Interviewer: The starting design is an antibody Fv against the LtfC/p132/Gp6 beta-sandwich domain-containing protein from Nocardiaceae.

Target: MKSYGLGWSPHRNHINLYTGADWILERTNPDGIFPPGTSIEIKWENGQTWPGSIDGDTVSWRVESATVALVPDQTEFTIWVRYPNAETSTTDDYPWIIGAARYQK

Starting design: VH: QVQLVQSGAEVKKPGSSVKVSCKASGYTYPVDGDSWVRQAPGQGLEYLGYIYPVIGYTNYNEKFKGRVTITADKSTSTAYMELSSLRSEDTAVYYCARSYIYFDDSESSNVWGQGTMVTVSS VL: DVVMTQSPLSLPVTLGQPASISCRSSQSLLRSIGSNSLNWFQQRPGQSPRRLIYKASNRVSGVPDRFSGSGSGTDFTLKISRVEAEDVGVYYCMQTFQNPLTFGQGTKLEIK

Folding the sequences together gives this model.
């Protein structure tokens, strides 16, 4: 998505899925350790949520094939980065990536 | 495509402070941080700390705690590192670096500024 | 703090020959998912450092394939299969396992 207005603009991409396969991804923060209390999760428009596991400088997912199967082809998603906000006891939430599921053959 | 441009060289007296700026051109994402590293003449790299500008979170190397302050101005995409109570040992080139994460590992990289020479002499 | 120890600190190499640089950490850099929070940087004379390798063995985009990283836990190696004149500089390992982030002492690669 191009950003033409005010506010934060996420990067656009796809999540590639394979029928019958687990979905495994990990990414390393090149700036080092994620701020304490950070969470990163994939929210699908069909209501599914795939929380990422954060360990120091790394976020990872291992989503079992049965759970992957709950996400139809072309289902839209947003990957959210949520930082704790001690002043409000809530999080400051930023859409990092948006896109849709793309099943591979 | 992101470029980092740092402020110019400075000559400072012992006991004073220096504030180095690091301005990014281009687009940044919410997981980006700004890190600061220094290098004394003929020496290795030494980590000072970082900031996550979106939330203002900082983490400092304990060696410099109390003397280093890292801030950011999101509206100008500029980070700042201020080092106080300067000593001759603080003479070094100061670098900023920024990184970002994409879903594609080939784009997980950082960019370094050109460096700012700070000379502390009486 | 995690102490990063490099060897050798000075590495004269003949053009076209391989080079190997060792880095040891004072504690394991291995994450529970099996990745290592270990990076390699190159600093050419008069230039800013640049990252060559992340996660111990992954090349950053644009880095020539003659550079490779290996190792796990506490022992890591950067290899250059065929040294070229442009590879002259200082190489640093750096850990991102815990704060503060720390560098090795550096290895100065020179052409004999």
């Amino acid at each position: 998505m191009k950003s033409y207005g005010l506010g934060w603009s996420p990067h656009r991409n796809h999540i590639n899925l394979y029928t019958g396969a687990d979905w495994i991804l990990e990414r390393t923060n090149p700036d080092g350790i994620f701020p304490p209390g950070t969470s990163i999760e994939i929210k699908w428009e069909n209501g599914q949520t795939w929380p990422g596991s954060i360990d120091g400088d790394t976020v990872s997912w291992r989503v079992e094939s049965a759970t992957v199967a709950l996400v139809p082809d072309q289902t839209e998603f947003t990957i959210w980065v949520r930082y704790p906000n001690a002043e409000t006891s809530t999080t400051d939430d930023y859409p990092w990536i948006i896109g849709a599921a793309r099943y591979q053959k | 495509q992101v470029q980092l441009v740092q402020s110019g060289a400075e000559v400072k007296k012992p006991g004073s402070s220096v504030k180095v700026s690091c301005k990014a051109s281009g687009y940044t994402y919410p997981v980006d941080g700004d890190s600061w590293v220094r290098q004394a003449p003929g020496q290795g790299l030494e980590y000072l700390g970082y900031i996550y500008p979106v939330i203002g979170y900082t983490n400092y190397n304990e060696k410099f705690k109390g003397r280093v302050t890292i801030t950011a101005d999101k509206s100008t995409s500029t980070a700042y590192m201020e080092l106080s109570s300067l000593r001759s040992e603080d003479t070094a080139v100061y670098y900023c670096a920024r990184s970002y994460i994409y879903f594609d590992d080939s784009e997980s990289s950082n960019v370094w500024g050109q460096g700012t020479m700070v000379t502390v002499s009486s | 703090d995690v102490v990063m120890t490099q060897s050798p600190l000075s590495l004269p190499v003949t053009l076209g020959q391989p080079a190997s640089i060792s880095c040891r950490s004072s504690q394991s850099l291995l994450r529970s998912i099996g990745s290592n929070s270990l990076n390699w940087f190159q600093q050419r004379p008069g230039q800013s450092p640049r990252r060559l390798i992340y996660k111990a063995s992954n090349r950053v985009s644009g880095v020539p394939d003659r550079f490779s990283g290996s190792g796990s836990g506490t022992d890591f190696t950067l290899k250059i299969s065929r040294v070229e004149a442009e590879d002259v500089g200082v190489y640093y390992c750096m850990q991102t396992f815990q704060n503060p982030l720390t560098f090795g002492q550096g290895t100065k690669l020179e052409i004999k």

How does it sit?

Designer: Numbering sequentially along each chain, heavy-chain P30, V31, I101 and F103 cover a hydrophobic surface around target W96. Light-chain R31 pairs with target D55 and D57, and light-chain K55 with target E26. All structures and changes in binding here are computed, not measured.

Interviewer: What happens with heavy-chain P30→T/Y52→Q?

Designer: The prediction is about level, so the parent sequence stays. In CDR-H1, threonine keeps proline's contact with target W8 but loses Y83, Y94 and W96. In CDR-H2, glutamine hydrogen-bonds to target Y83 instead of N29, which may compensate.

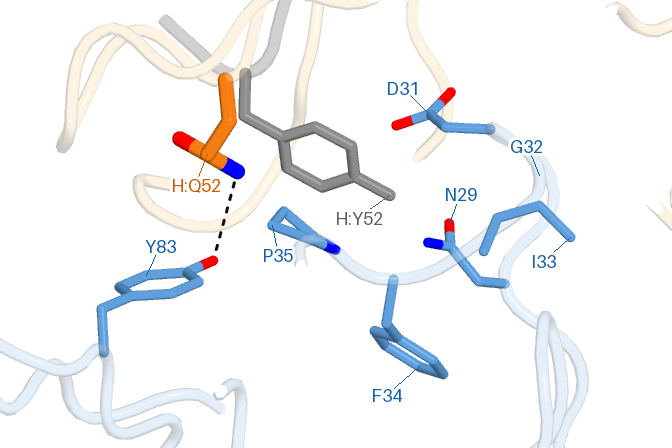
Heavy-chain Y52→Q near target N29, P35 and Y83, with the old side chain gray, the new orange and target residues blue. Here and below, any dashes link polar atoms that lie close in one sampled model; some don't hold up in repeat predictions, and the text doesn't count them.

Interviewer: And light-chain Q98→Y?

Designer: This mutant comes out behind in the prediction. The CDR-L3 glutamine only grazes target I33, and the tyrosine cannot be placed reliably, so the contacts offer no explanation.

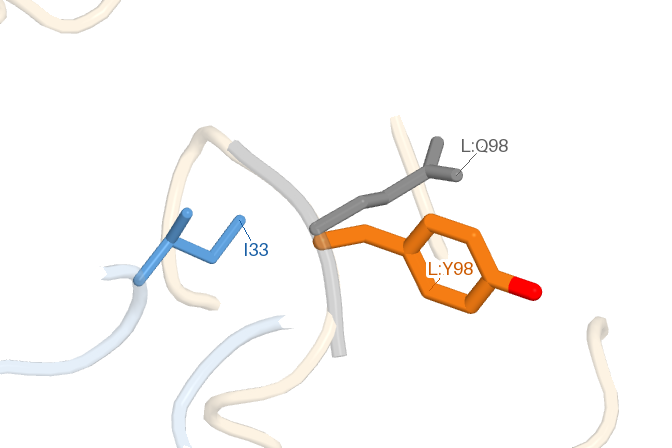
Light-chain Q98→Y beside target I33.

Interviewer: What about heavy-chain Y29→S/light-chain K55→T?

Designer: The modelled interface improves, and this becomes the parent sequence. Serine gives up tyrosine's packing and hydrogen bond with target H11, which now bonds to the heavy-chain T28 backbone. Threonine stays against target T28 but loses the E26 salt bridge. A smaller residue may let CDR-H1 settle, though neither mutation can be credited alone.

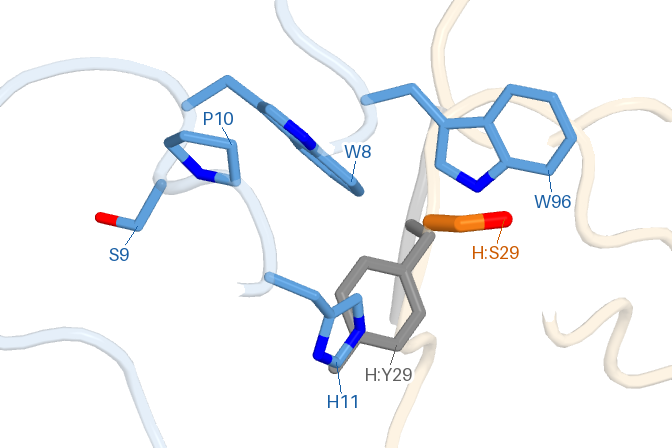
Heavy-chain Y29→S near target W8, H11 and W96.

Interviewer: How does heavy-chain T28→I/D105→E fare?

Designer: It ties with the new parent sequence in the prediction and is set aside. Isoleucine loses the backbone hydrogen bond to target H11, while glutamate gains one to target R27, perhaps an even trade.

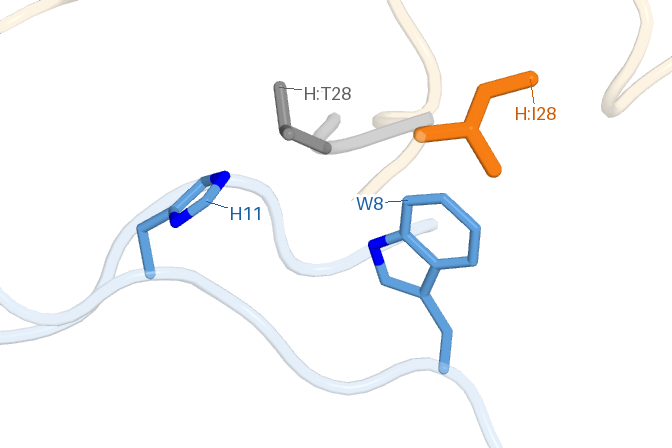
Heavy-chain T28→I near target W8 and H11.

Interviewer: And heavy-chain I101→L/F103→V, in CDR-H3?

Designer: Predicted binding hardly moves, and neither is kept. Leucine retains target N29 and W96 and adds R27 and F34. Valine loses phenylalanine's hydrophobic patch, including target W23, L25 and I79. Leucine may offset that, but the contacts don't fully explain the tie.

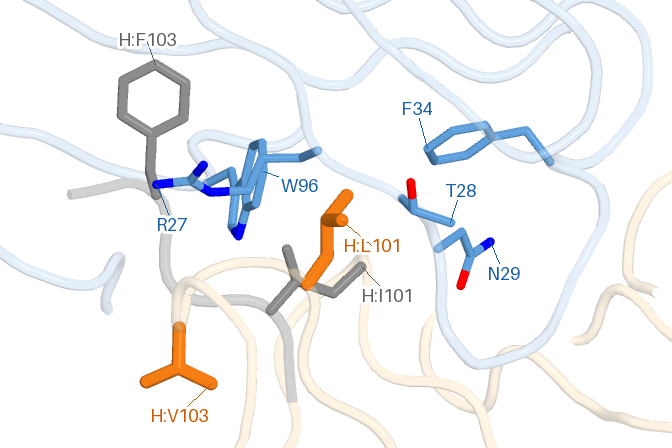
Heavy-chain I101→L/F103→V near target R27, F34 and W96, with the old binder overlaid on the new pose.

Interviewer: What does heavy-chain Y50→F/light-chain R31→F do?

Designer: The modelled interface deteriorates. Without its hydroxyl, heavy-chain position 50 no longer bonds to the target I33 backbone. Light-chain F31 still lies against target D55 and G56 but cannot form arginine's salt bridges with D55 and D57. Either polar loss could be responsible.

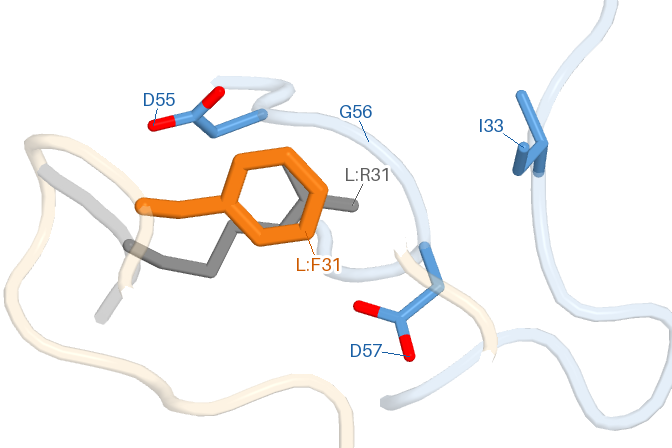
Light-chain R31→F beside target D55, G56 and D57.

Interviewer: And heavy-chain P30→L/light-chain R31→K?

Designer: That pair falls behind in the prediction. Leucine reaches target Y4 but loses V81, W96 and the backbone bond to Y83. Lysine keeps the salt bridge to target D57 and bonds to T58, yet drops the D55 bridge. Proline's rigidity or arginine's broader charged group may matter.

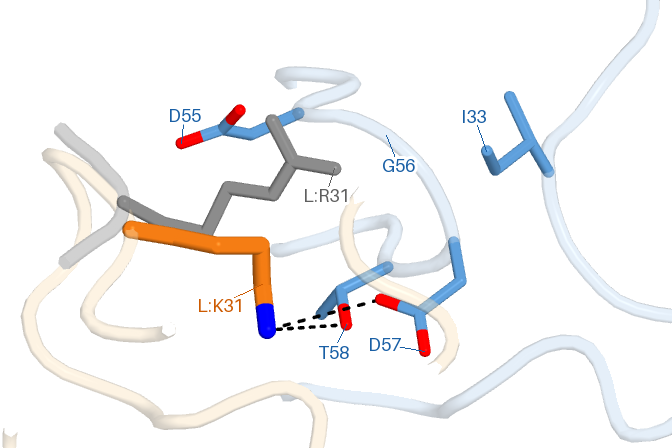
Light-chain R31→K beside target D55, D57 and T58.

Interviewer: What comes of heavy-chain Y57→E/F103→S?

Designer: The mutant trails the parent sequence in the prediction. Glutamate abandons tyrosine's packing against target P35 and P36, and serine vacates the patch around target W23 and W96. Small or charged groups probably cover these nonpolar surfaces poorly, although the two effects cannot be separated.

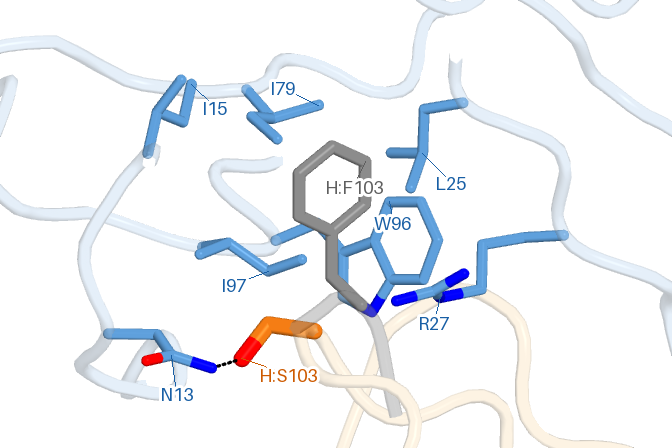
Heavy-chain F103→S near target L25, I79 and W96.

Interviewer: How about heavy-chain T28→L/N110→D?

Designer: The prediction is essentially unchanged, so the parent sequence stands. Leucine loses the backbone bond to target H11, and aspartate loses asparagine's bond to the acidic target D31. The heavy-chain G33 backbone picks up that target residue, possibly compensating.

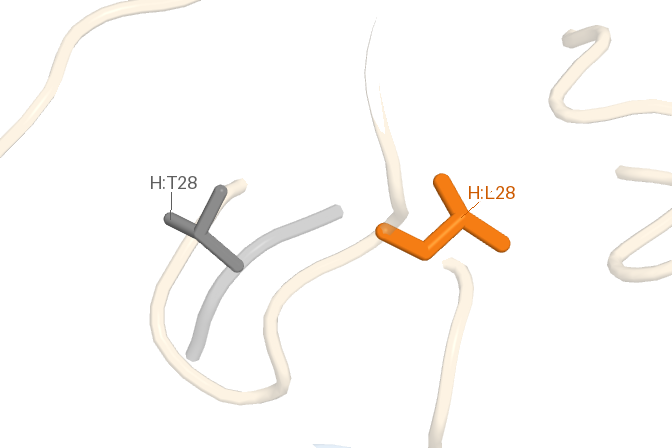
Heavy-chain T28→L, with the old binder overlaid on the new pose and no target residue close enough to draw.

Interviewer: And light-chain S37→K/F97→M?

Designer: It is a predicted draw, and neither carries forward. Lysine replaces serine's hydrogen bond to target D57 with a salt bridge and also bonds to T58. Methionine, like phenylalanine, only brushes target I33. Contacts lost at heavy-chain S108 and N110 may cancel any gain.

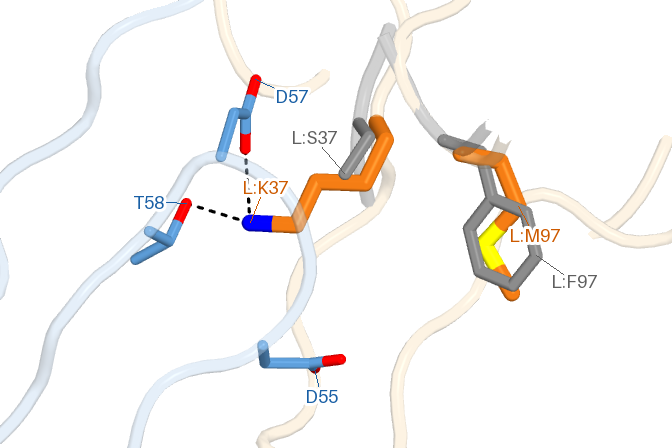
Light-chain S37→K/F97→M with target D55, D57 and T58.

Interviewer: What about light-chain S32→M?

Designer: The modelled interface holds steady, and serine stays. Methionine loses the side-chain hydrogen bond to target D55 but preserves the backbone one, suggesting that this CDR-L1 hydroxyl is dispensable.

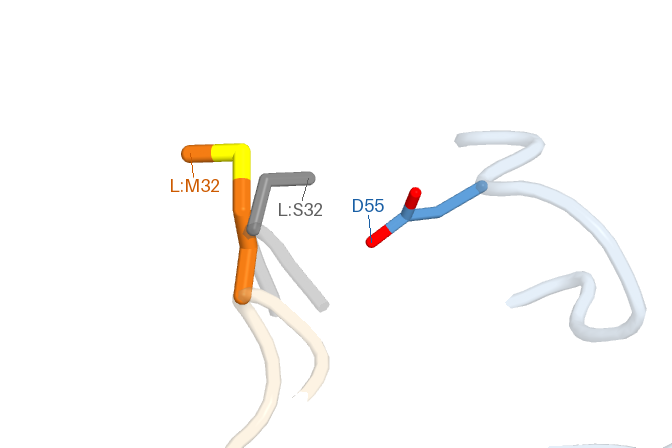
Light-chain S32→M beside target D55.

Interviewer: And heavy-chain S109→D?

Designer: There is no appreciable predicted change, so it is not adopted. Both residues merely skim target P30, so the added charge probably has little to act on.

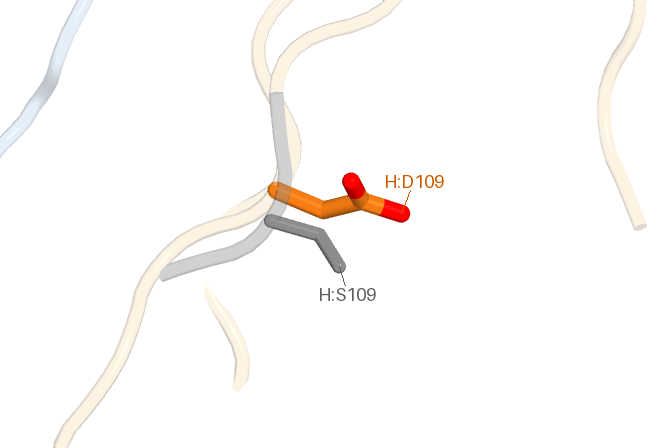
Heavy-chain S109→D, with no target residue close enough to draw.

Interviewer: What happens with heavy-chain N110→L/light-chain T55→K?

Designer: It comes out far ahead in the prediction and becomes the parent sequence. In CDR-H3, leucine trades a hydrogen bond to target D31 for packing against target P30 and D31, while heavy-chain S35 supplies a replacement bond. The restored lysine regains its salt bridge with target E26. Both nonpolar cover and charge pairing plausibly contribute.

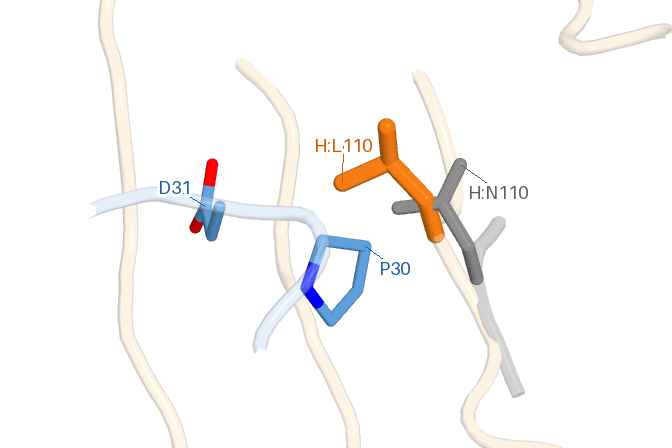
Heavy-chain N110→L beside target P30 and D31.

Interviewer: And light-chain K55→H by itself?

Designer: Here the modelled interface deteriorates. Histidine touches and hydrogen-bonds to target T28, but the E26 salt bridge disappears. Being shorter and mostly neutral, it probably suits that glutamate less well than lysine does.

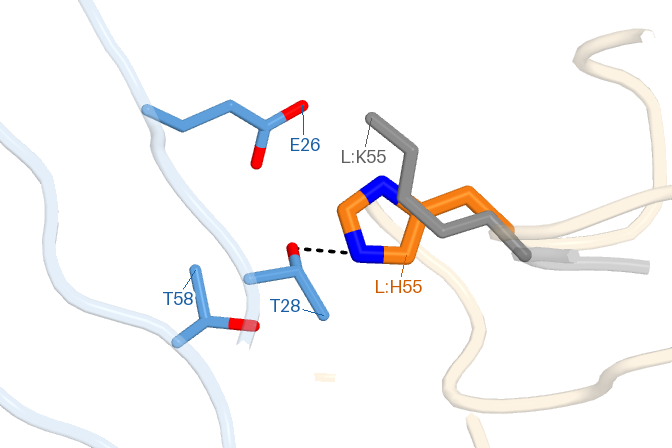
Light-chain K55→H near target E26, T28 and T58.

Interviewer: How does heavy-chain Y50→W/S99→V do?

Designer: It lands far behind in the prediction. Tryptophan loses the hydrogen bond to the target I33 backbone. Valine extends serine's contact with target P30 to D31, while heavy-chain L110 loses its hold on that proline. Crowding around this target loop is possible, with the blame unresolved.

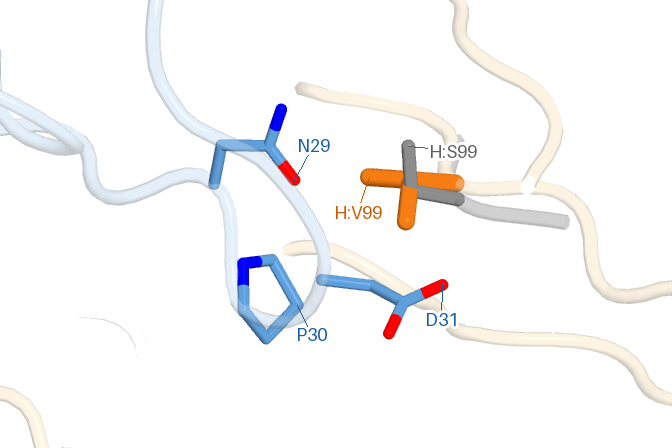
Heavy-chain S99→V beside target N29, P30 and D31.

Interviewer: And heavy-chain G33→S?

Designer: The modelled interface improves, and the mutation is kept. Glycine scarcely meets target D31, whereas serine hydrogen-bonds to target N29, as heavy-chain S99 now does too. A small hydroxyl in CDR-H1 seems to complete a polar network, outweighing some contacts lost elsewhere.

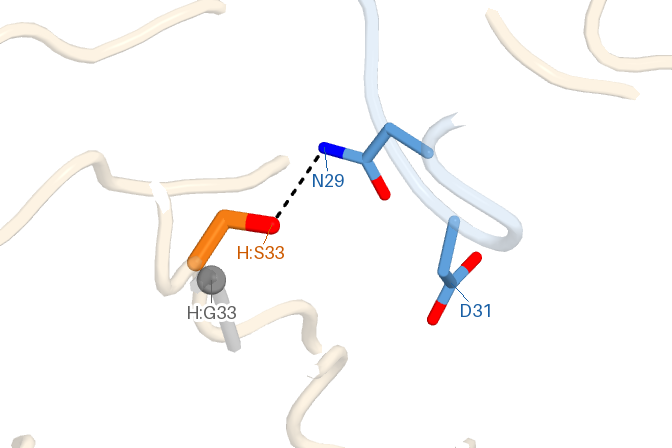
Heavy-chain G33→S near target N29 and D31.

Interviewer: Which design leads overall?

Designer: The one carrying heavy-chain Y29→S/G33→S/N110→L, with light-chain K55 back in place. It comes out far ahead of the start in the prediction, with a confidently modelled interface.

Its sequence is: VH: QVQLVQSGAEVKKPGSSVKVSCKASGYTSPVDSDSWVRQAPGQGLEYLGYIYPVIGYTNYNEKFKGRVTITADKSTSTAYMELSSLRSEDTAVYYCARSYIYFDDSESSLVWGQGTMVTVSS VL: DVVMTQSPLSLPVTLGQPASISCRSSQSLLRSIGSNSLNWFQQRPGQSPRRLIYKASNRVSGVPDRFSGSGSGTDFTLKISRVEAEDVGVYYCMQTFQNPLTFGQGTKLEIK

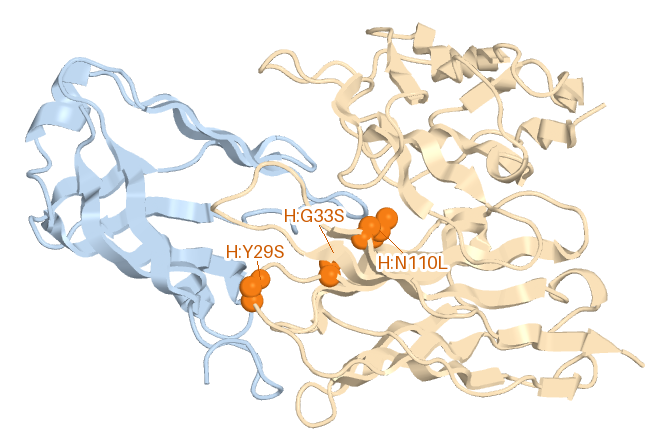
The whole final complex, with the target pale blue, the binder pale orange and side chains that differ from the start as orange spheres.

Interviewer: So what does this target want from a binder?

Designer: The predictions favor nonpolar cover around target W96, supplied by heavy-chain P30, V31, I101 and F103, although one paired mutant tolerates losing that phenylalanine. Along the target loop from N29 to P36, they favor small hydrogen-bonding serines at heavy-chain 33 and 99, leucine at 110, and tyrosines at 50 and 57. Of those, only position 33 is varied alone, and serine at heavy-chain 29 likewise rests on a paired change.

Opposite the target's acidic E26, D55 and D57, they favor long positive side chains, namely light-chain K55 and R31. They argue against removing those charges, placing tyrosine at light-chain 98, enlarging heavy-chain 50 and 99 together, or replacing both heavy-chain Y57 and F103 with smaller polar residues.